Minibinder mutations against the NhaA-type Na+/H+ antiporter from Patulibacter

An arginine in a loop, offering both a positive charge and a backbone open to hydrogen bonding, marked the site on the target, an NhaA-type Na+/H+ antiporter from Patulibacter. Nearby lay a second arginine and a helix running into a loop of small residues. Every structure and binding effect described here was predicted by computation, not measured.

Target sequence: MDPAGTRPGAIRPDDHACGPLDGPPVVLYGDATCPRCQDATRFLRAAPVRLVWRHLVLRARGPRPRALAGALEAAARQDAFWPFLDRLLADPGRQDDPDLWALARELGLDVERFERDRRDEAATARIDADLADGLSAGASGTPAIVVAGGVDHGIPDEAWIQALLAERAT

Starting 70-residue binder: SLEEFFELAESIRASPGENYEENLERLEEEFEKLRAEMEEEGSSEEDIEELTLEYLEVAEILEFLIKKSQ

Predicted structure:
């Protein structure tokens, strides 16, 4: 199998996805500490798209982005990826470990399982794979928005959405 | 200047090209020169940190592409 045959922007069965199943797929490579990712996610969640979040965790940004990505993977295993992400993006000043534990409790998660899962080998592997995939797809910062036509950086606007929807209709 | 460095970094991000190692060398040279100038001039810690973070991000991306191309 040709490794290059995997399409950038194609949704995978294990992706963290939301929005209409038949909406055009939009993959956001992001970092929960990033304010522009917050704005882009809010905009795209309101759009008629099938939104996927993948991690883009650069070492250069320090340890916090990886810690948040691990927390998101742990929340995902308890069916809480999107509620957890929404809370992280809504309150960027409350993203340290005690805040993550408090959020897990507020969402009704098993906190001991959450703490164990967020640093395990599977979470680490997924975070590393998402970074490699994002950089290979042309991401050069966050947010990077990948669709069938390529990679856009920054926050999408209404014109961007209309162009995406128009292309799909043809 | 600080502006010139960020323009170089943005240019590399937009089109890293096939010259990943050359671009990394250019970026490192410009970063070290500018950081030294800023330290000598007494620039704020915040400005030097902003420069450093941009350098480290772009360098990390180029290092990935170099490794992938091997």
């Amino acid at each position: 199998m040709d490794p290059a045959g995997t399409r950038p922007g194609a949704i995978r069965p294990d992706d963290h996805a939301c929005g209409p199943l038949d909406g055009p797929p939009v993959v956001l490579y992001g970092d929960a500490t990033c304010p522009r990712c917050q704005d882009a996610t809010r905009f795209l969640r309101a759009a008629p798209v099938r939104l996927v979040w993948r991690h883009l965790v650069l070492r250069a940004r320090g340890p916090r982005p990886r810690a948040l990505a691990g927390a998101l993977e742990a929340a995902a295993r308890q069916d809480a990826f999107w509620p957890f992400l929404d809370r992280l993006l809504a309150d960027p000043g409350r993203q340290d470990d005690p805040d993550l534990w408090a959020l897990a409790r507020e969402l009704g998660l098993d906190v001991e399982r959450f703490e164990r899962d967020r640093r395990d080998e599977a979470a680490t592997a997924r975070i590393d794979a998402d970074l490699a995939d994002g950089l290979s797809a042309g991401a050069s910062g966050t947010p990077a928005i990948v669709v069938a036509g390529g990679v856009d950086h920054g926050i999408p606007d209404e014109a961007w959405i209309q162009a995406l929807l128009a292309e799909r209709a043809t | 200047s600080l502006e010139e460095f960020f323009e170089l970094a943005e240019s590399i991000r937009a089109s890293p090209g096939e010259n990943y190692e050359e671009n990394l060398e250019r970026l490192e040279e410009e970063f070290e020169k500018l950081r030294a100038e800023m330290e000598e001039e007494g620039s704020s810690e915040e400005d030097i940190e902003e420069l450093t973070l941009e350098y480290l991000e772009v360098a990390e991306i180029l290092e990935f592409l170099i490794k992938k191309s091997q």

The binder's third helix set E57 and E60 against the target's L58–R61 loop, and I61, F64 and K68 along the target's A132–S140 stretch. Binder R13 reached target S140 from the first helix. All mutations were in the binder, each set made on the best design so far, called the baseline.

Design 1. The predicted outcome of E49→D/L53→T/E60→Q for target engagement was a loss. Q60 kept the hydrogen bond to the backbone of target R59 but gave up the salt bridge and the bond to target A60. Binder R13 also lost a hydrogen bond. Positions 49 and 53 made little or no contact, so position 60 was the likeliest cause, though it was not isolated.

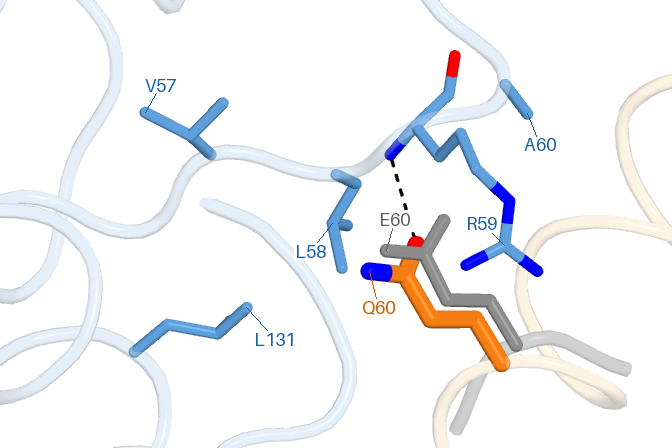
E60→Q beside target L58, R59 and A60, with the old side chain gray, the new one orange and target residues blue. Dashes in these pictures mark polar contacts in a single prediction; the discussion ignores those that don't recur across predictions.

Design 2. In silico, the R13→E/F64→Y variant's affinity declined sharply from the baseline, and no reliable complex emerged. R13 had hydrogen-bonded to target S140, while F64 had rested on target A132 and L135, a nonpolar patch that may not suit a hydroxyl. Either mutation could have been responsible.

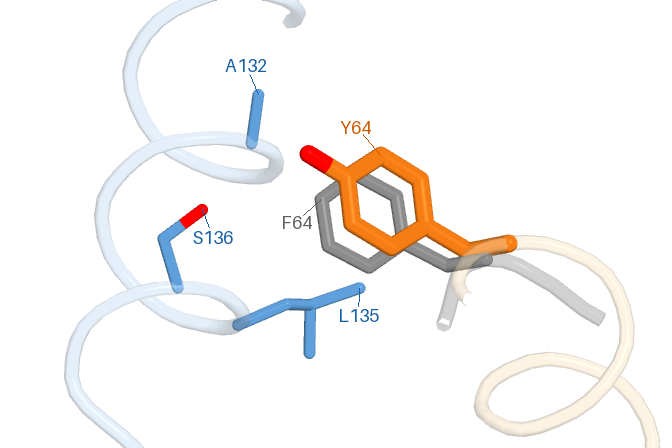
F64→Y beside target A132, L135 and S136.

Design 3. L56→Q/E60→R brought a large loss in predicted complex formation. The binder could not be placed with confidence. L56 had only grazed target A60, whereas E60 had paired with target R59, so repulsion between two arginines was a plausible cause.

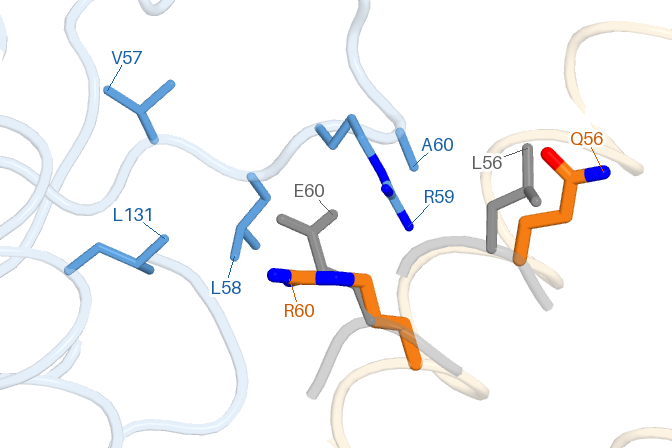
L56→Q/E60→R near target L58, R59 and A60.

Design 4. E57→D was computed to be unfavorable. Aspartate kept the salt bridge to target R61 and the contact with target L58 but, being one carbon shorter, no longer lay against target A60 and R61. Binder E60 also lost its bond to the target's A60 backbone.

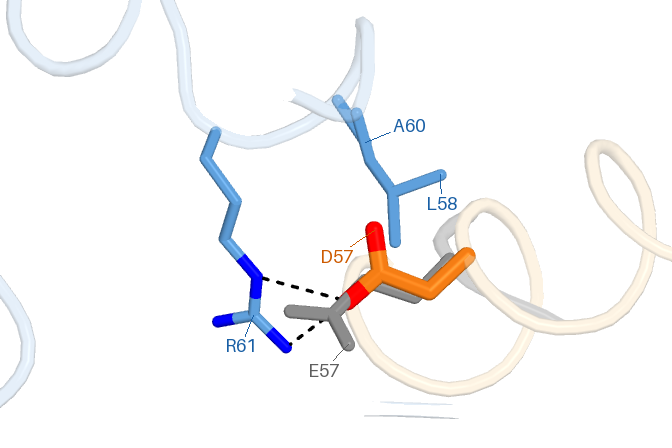
E57→D beside target L58, A60 and R61.

Design 5. Against the target, the R13→T/I61→H variant was predicted to perform worse than the baseline. Both original residues had touched target S140. The binder now sat differently, with T13 at target A60 and R61 and H61 lacking a steady partner, which suggested that the S140 contacts helped orient it.

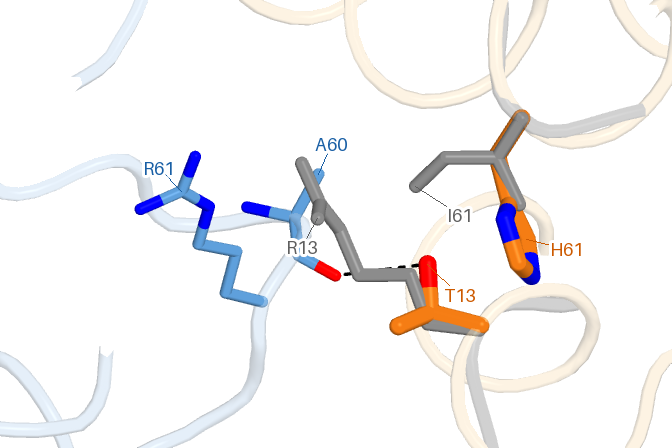
R13→T/I61→H near target A60 and R61, with the old binder overlaid on the new pose.

Design 6. Modelled affinity after L56→A/E57→D/E60→R stood far below the baseline's. No dependable arrangement was found. As in design 3, a positive side chain replaced the acidic partner of target R59, though the accompanying mutations may have contributed.

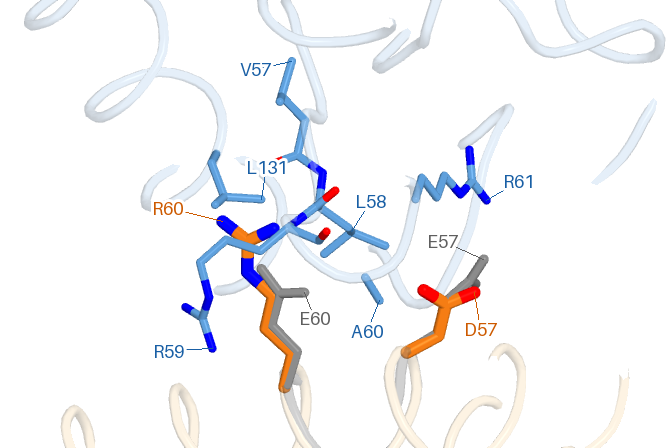
E57→D/E60→R near target L58–R61, overlaid on the earlier pose.

Design 7. For I61→S/F64→N/K68→F, the predicted outcome was a heavy loss, with no convincing complex. Two hydrophobic residues that had covered target S140, A132 and L135 became polar, and phenylalanine could not supply lysine's hydrogen bond to target S136.

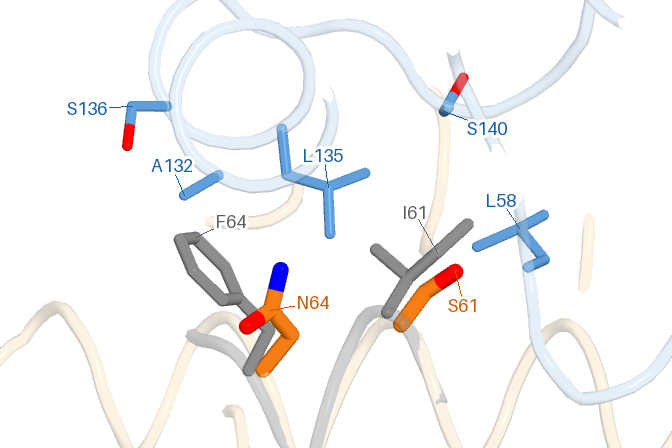
I61→S/F64→N near target A132, L135 and S140, overlaid on the earlier pose.

Design 8. The E60→D variant's computed affinity fell steeply relative to the baseline. Although the charge was unchanged, the binder found no settled position. Position 60 therefore seemed to need enough length to reach the backbone of the target's R59 loop.

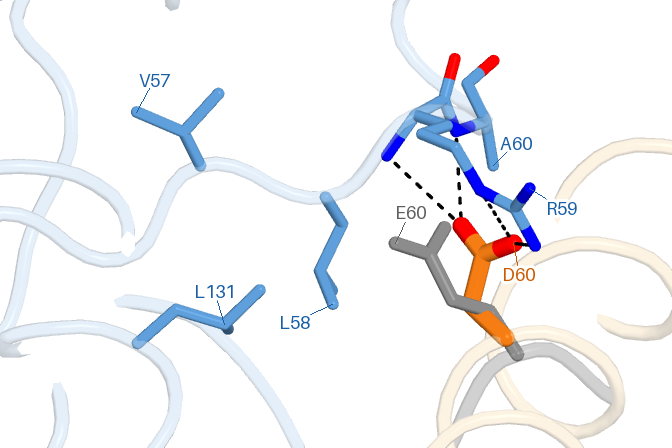
E60→D beside target L58, R59 and A60.

Design 9. The consequence of E60→A/F64→Y for modelled complex formation was a large loss. No trustworthy structure resulted. Alanine could make none of glutamate's polar contacts with target R59 and A60, and the effect of tyrosine again could not be separated.

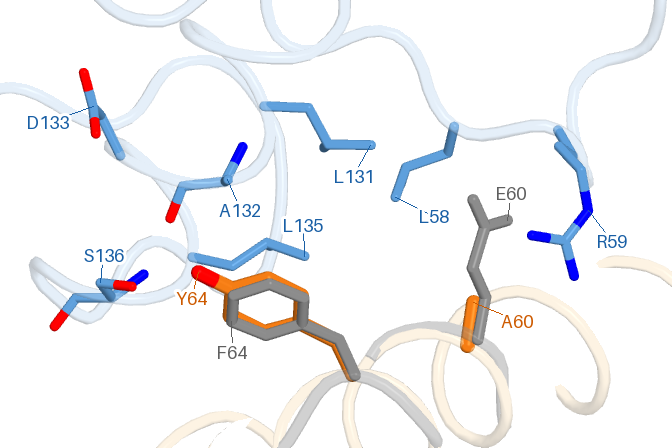
E60→A/F64→Y near target R59, A132 and L135, overlaid on the earlier pose.

Design 10. E21→A/E57→D was unfavorable for predicted binding. Position 21, in the second helix, had no lasting target contact before or after. D57 shed the same contacts as in design 4, which probably explained the result.

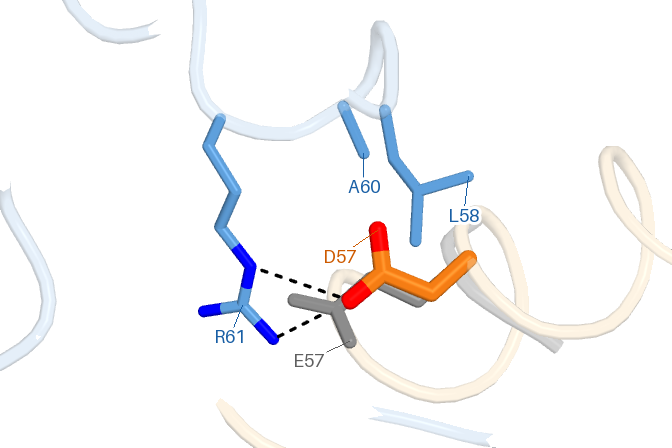
E57→D with target L58, A60 and R61.

Design 11. The G17→F/E57→D variant was predicted to perform better than the baseline. In a binder loop where glycine had made no steady contact, F17 lay across target S136, A137 and G138, small residues that leave room for a flat ring. D57 behaved as before, and since it had been a loss alone, the gain pointed to F17. Both mutations were carried forward.

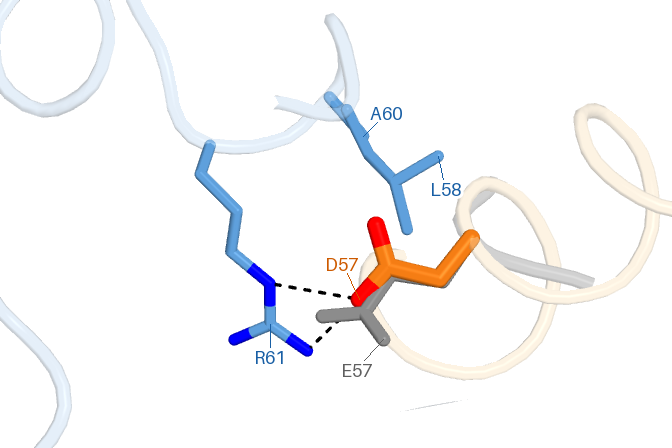
E57→D facing target L58, A60 and R61.

Design 12. Expected affinity after R13→G/D57→E stood far below that of the new baseline. E57 recovered its original contacts, but G13 lost arginine's hydrogen bonds and only brushed target S140. Binder L56 also left target A60, and binder E63 lost a salt bridge to target R59. Because glutamate had earlier outperformed aspartate at 57, removing R13 was the probable cause.

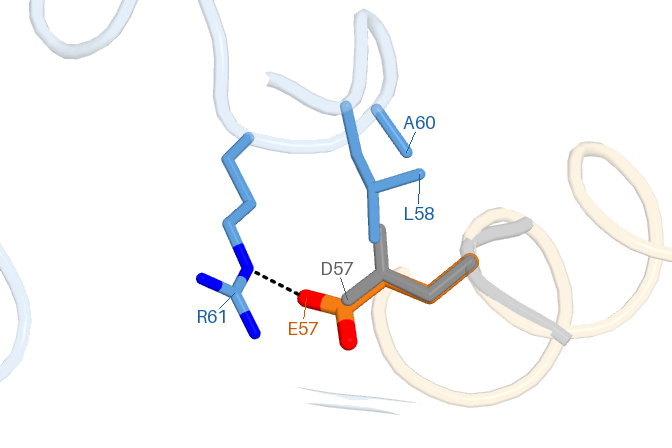
D57→E beside target L58, A60 and R61.

Design 13. The predicted outcome of P16→I/L53→T/E60→Q was an improvement. Loop residue P16 had skimmed target G138, whereas I16 settled against target S140. T53 drew back from target A60, and Q60 kept the backbone bond to target R59 without the salt bridge. Those two mutations had featured in design 1's loss, so I16 may have supplied the gain, although the backgrounds differed. All three entered the baseline.

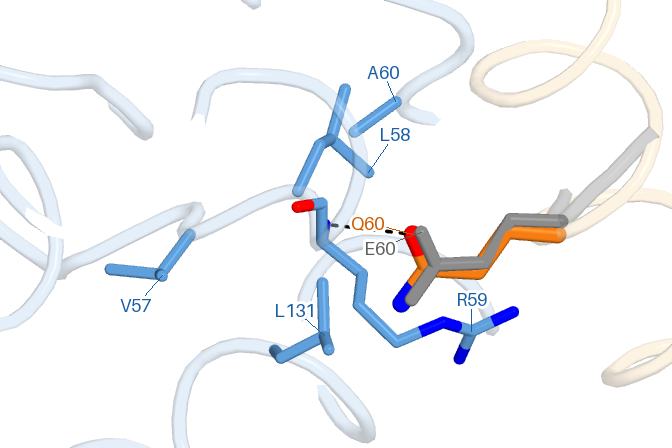
E60→Q with target L58, R59 and A60.

Design 14. In silico, the R13→Y/T53→E variant's affinity dropped far below the baseline, leaving no credible complex. T53 had scarcely met the target, while R13 had held target S140, so replacing the arginine was the likelier problem.

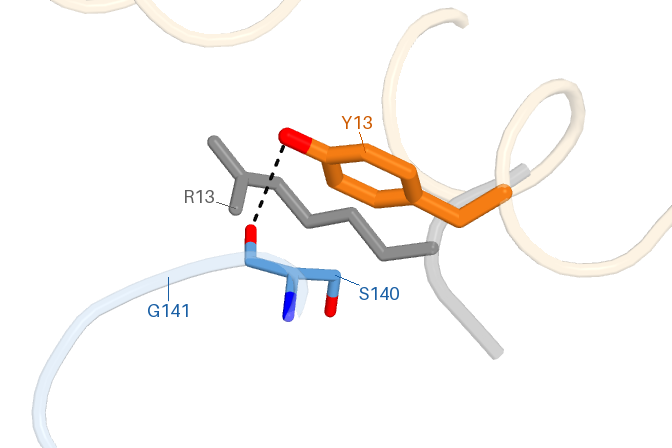
R13→Y beside target S140 and G141.

Design 15. L56→G produced a gain in predicted complex formation and was kept. Leucine's contact with target A60 mostly vanished, while binder D57 now pressed against target R61. Removing bulk may have let the helix sit closer to the loop, despite glycine's usual cost to helix stability.

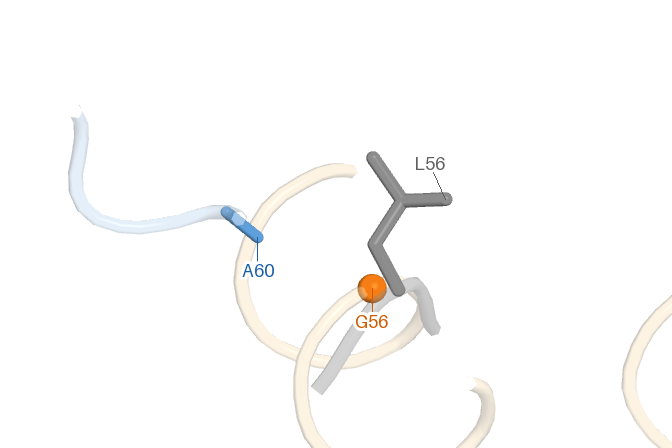
L56→G beside target A60.

Design 16. Q60→D/F64→I was computed to be strongly unfavorable, and the binder's placement became uncertain. Aspartate at 60 had been enough to do this in design 8. Isoleucine may also have covered target A132 and L135 less well than the ring.

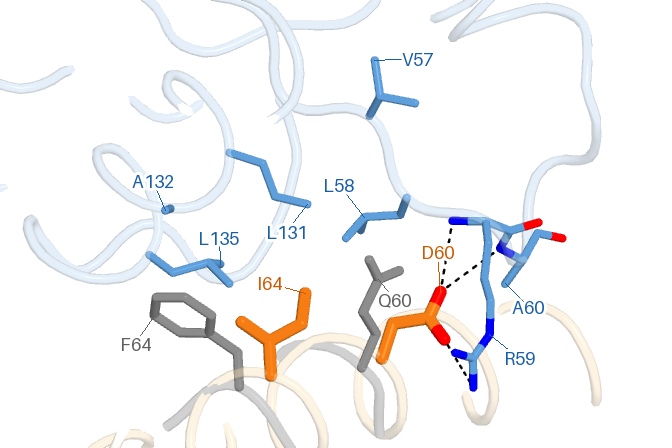
Q60→D/F64→I near target L58, R59, A132 and L135.

Design 17. The D57→Q/Q60→E/I61→T variant performed worse than the baseline in the prediction. E60 regained the salt bridge to target R59, and T61 bonded to the backbone of target A139. However, Q57 lost the salt bridge to target R61, and binder I16 came off target S140. Other contacts also formed, so the contacts did not clearly explain the decline.

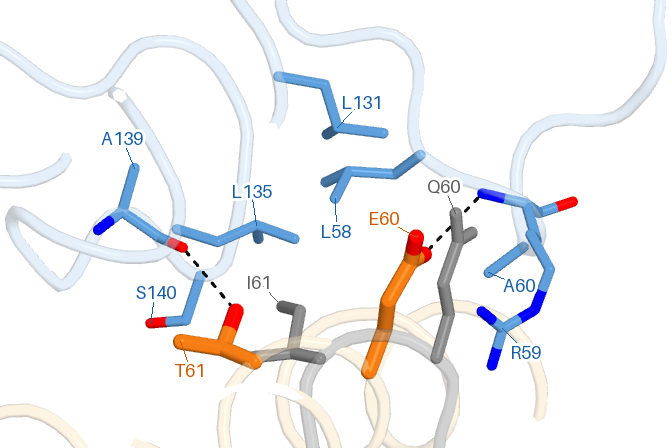
Q60→E/I61→T near target R59, L135, A139 and S140.

Design 18. Predicted affinity after Y20→P/L65→H stood above the baseline's, and both mutations were kept. Position 20 still had no steady contact, and position 65 still only grazed target L135. Binder K68 regained its hydrogen bond to target S136, hinting at an indirect effect that the mutated residues' own contacts did not explain.

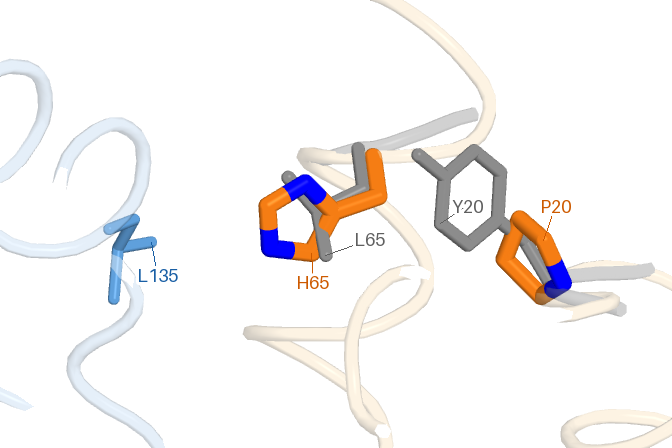
Y20→P/L65→H, with target L135.

Design 18 was the best overall, with a confidently modelled interface and predicted binding far better than at the start. It carried P16→I/G17→F/Y20→P/L53→T/L56→G/E57→D/E60→Q/L65→H.

Final sequence: SLEEFFELAESIRASIFENPEENLERLEEEFEKLRAEMEEEGSSEEDIEELTTEYGDVAQILEFHIKKSQ

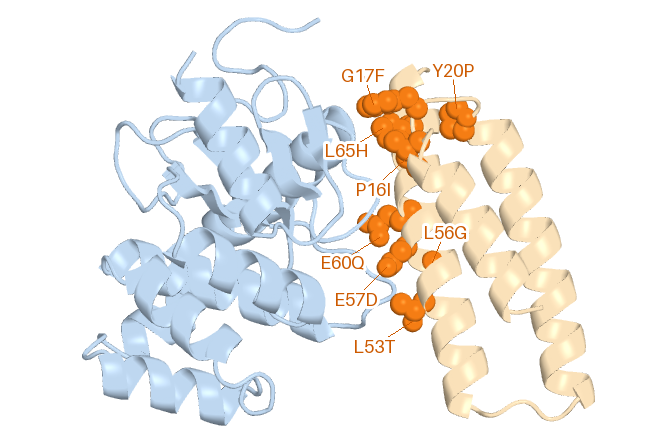
The final complex, with the target pale blue, the binder pale orange and side chains that differ from the start as orange spheres.

The predictions favored a binder that held both parts of the site. At the target's L58–R61 loop, they favored glutamine or glutamate at binder position 60, long enough to bond to the backbone, and an acid at 57 to pair with target R61, glutamate being better in the only isolated comparison. Glycine was preferred to leucine at 56, and binder E63 supplied the final salt bridge to target R59.

Along the target's A132–S140 stretch, the favored binder had arginine at 13, hydrophobic loop residues I16 and F17, nonpolar I61 and F64, and a hydrogen-bond donor at 68, although most of that evidence came from combined mutations. The predictions argued against aspartate at 60, and every design that put arginine or alanine there, or replaced binder R13, I61 or F64, also fared worse.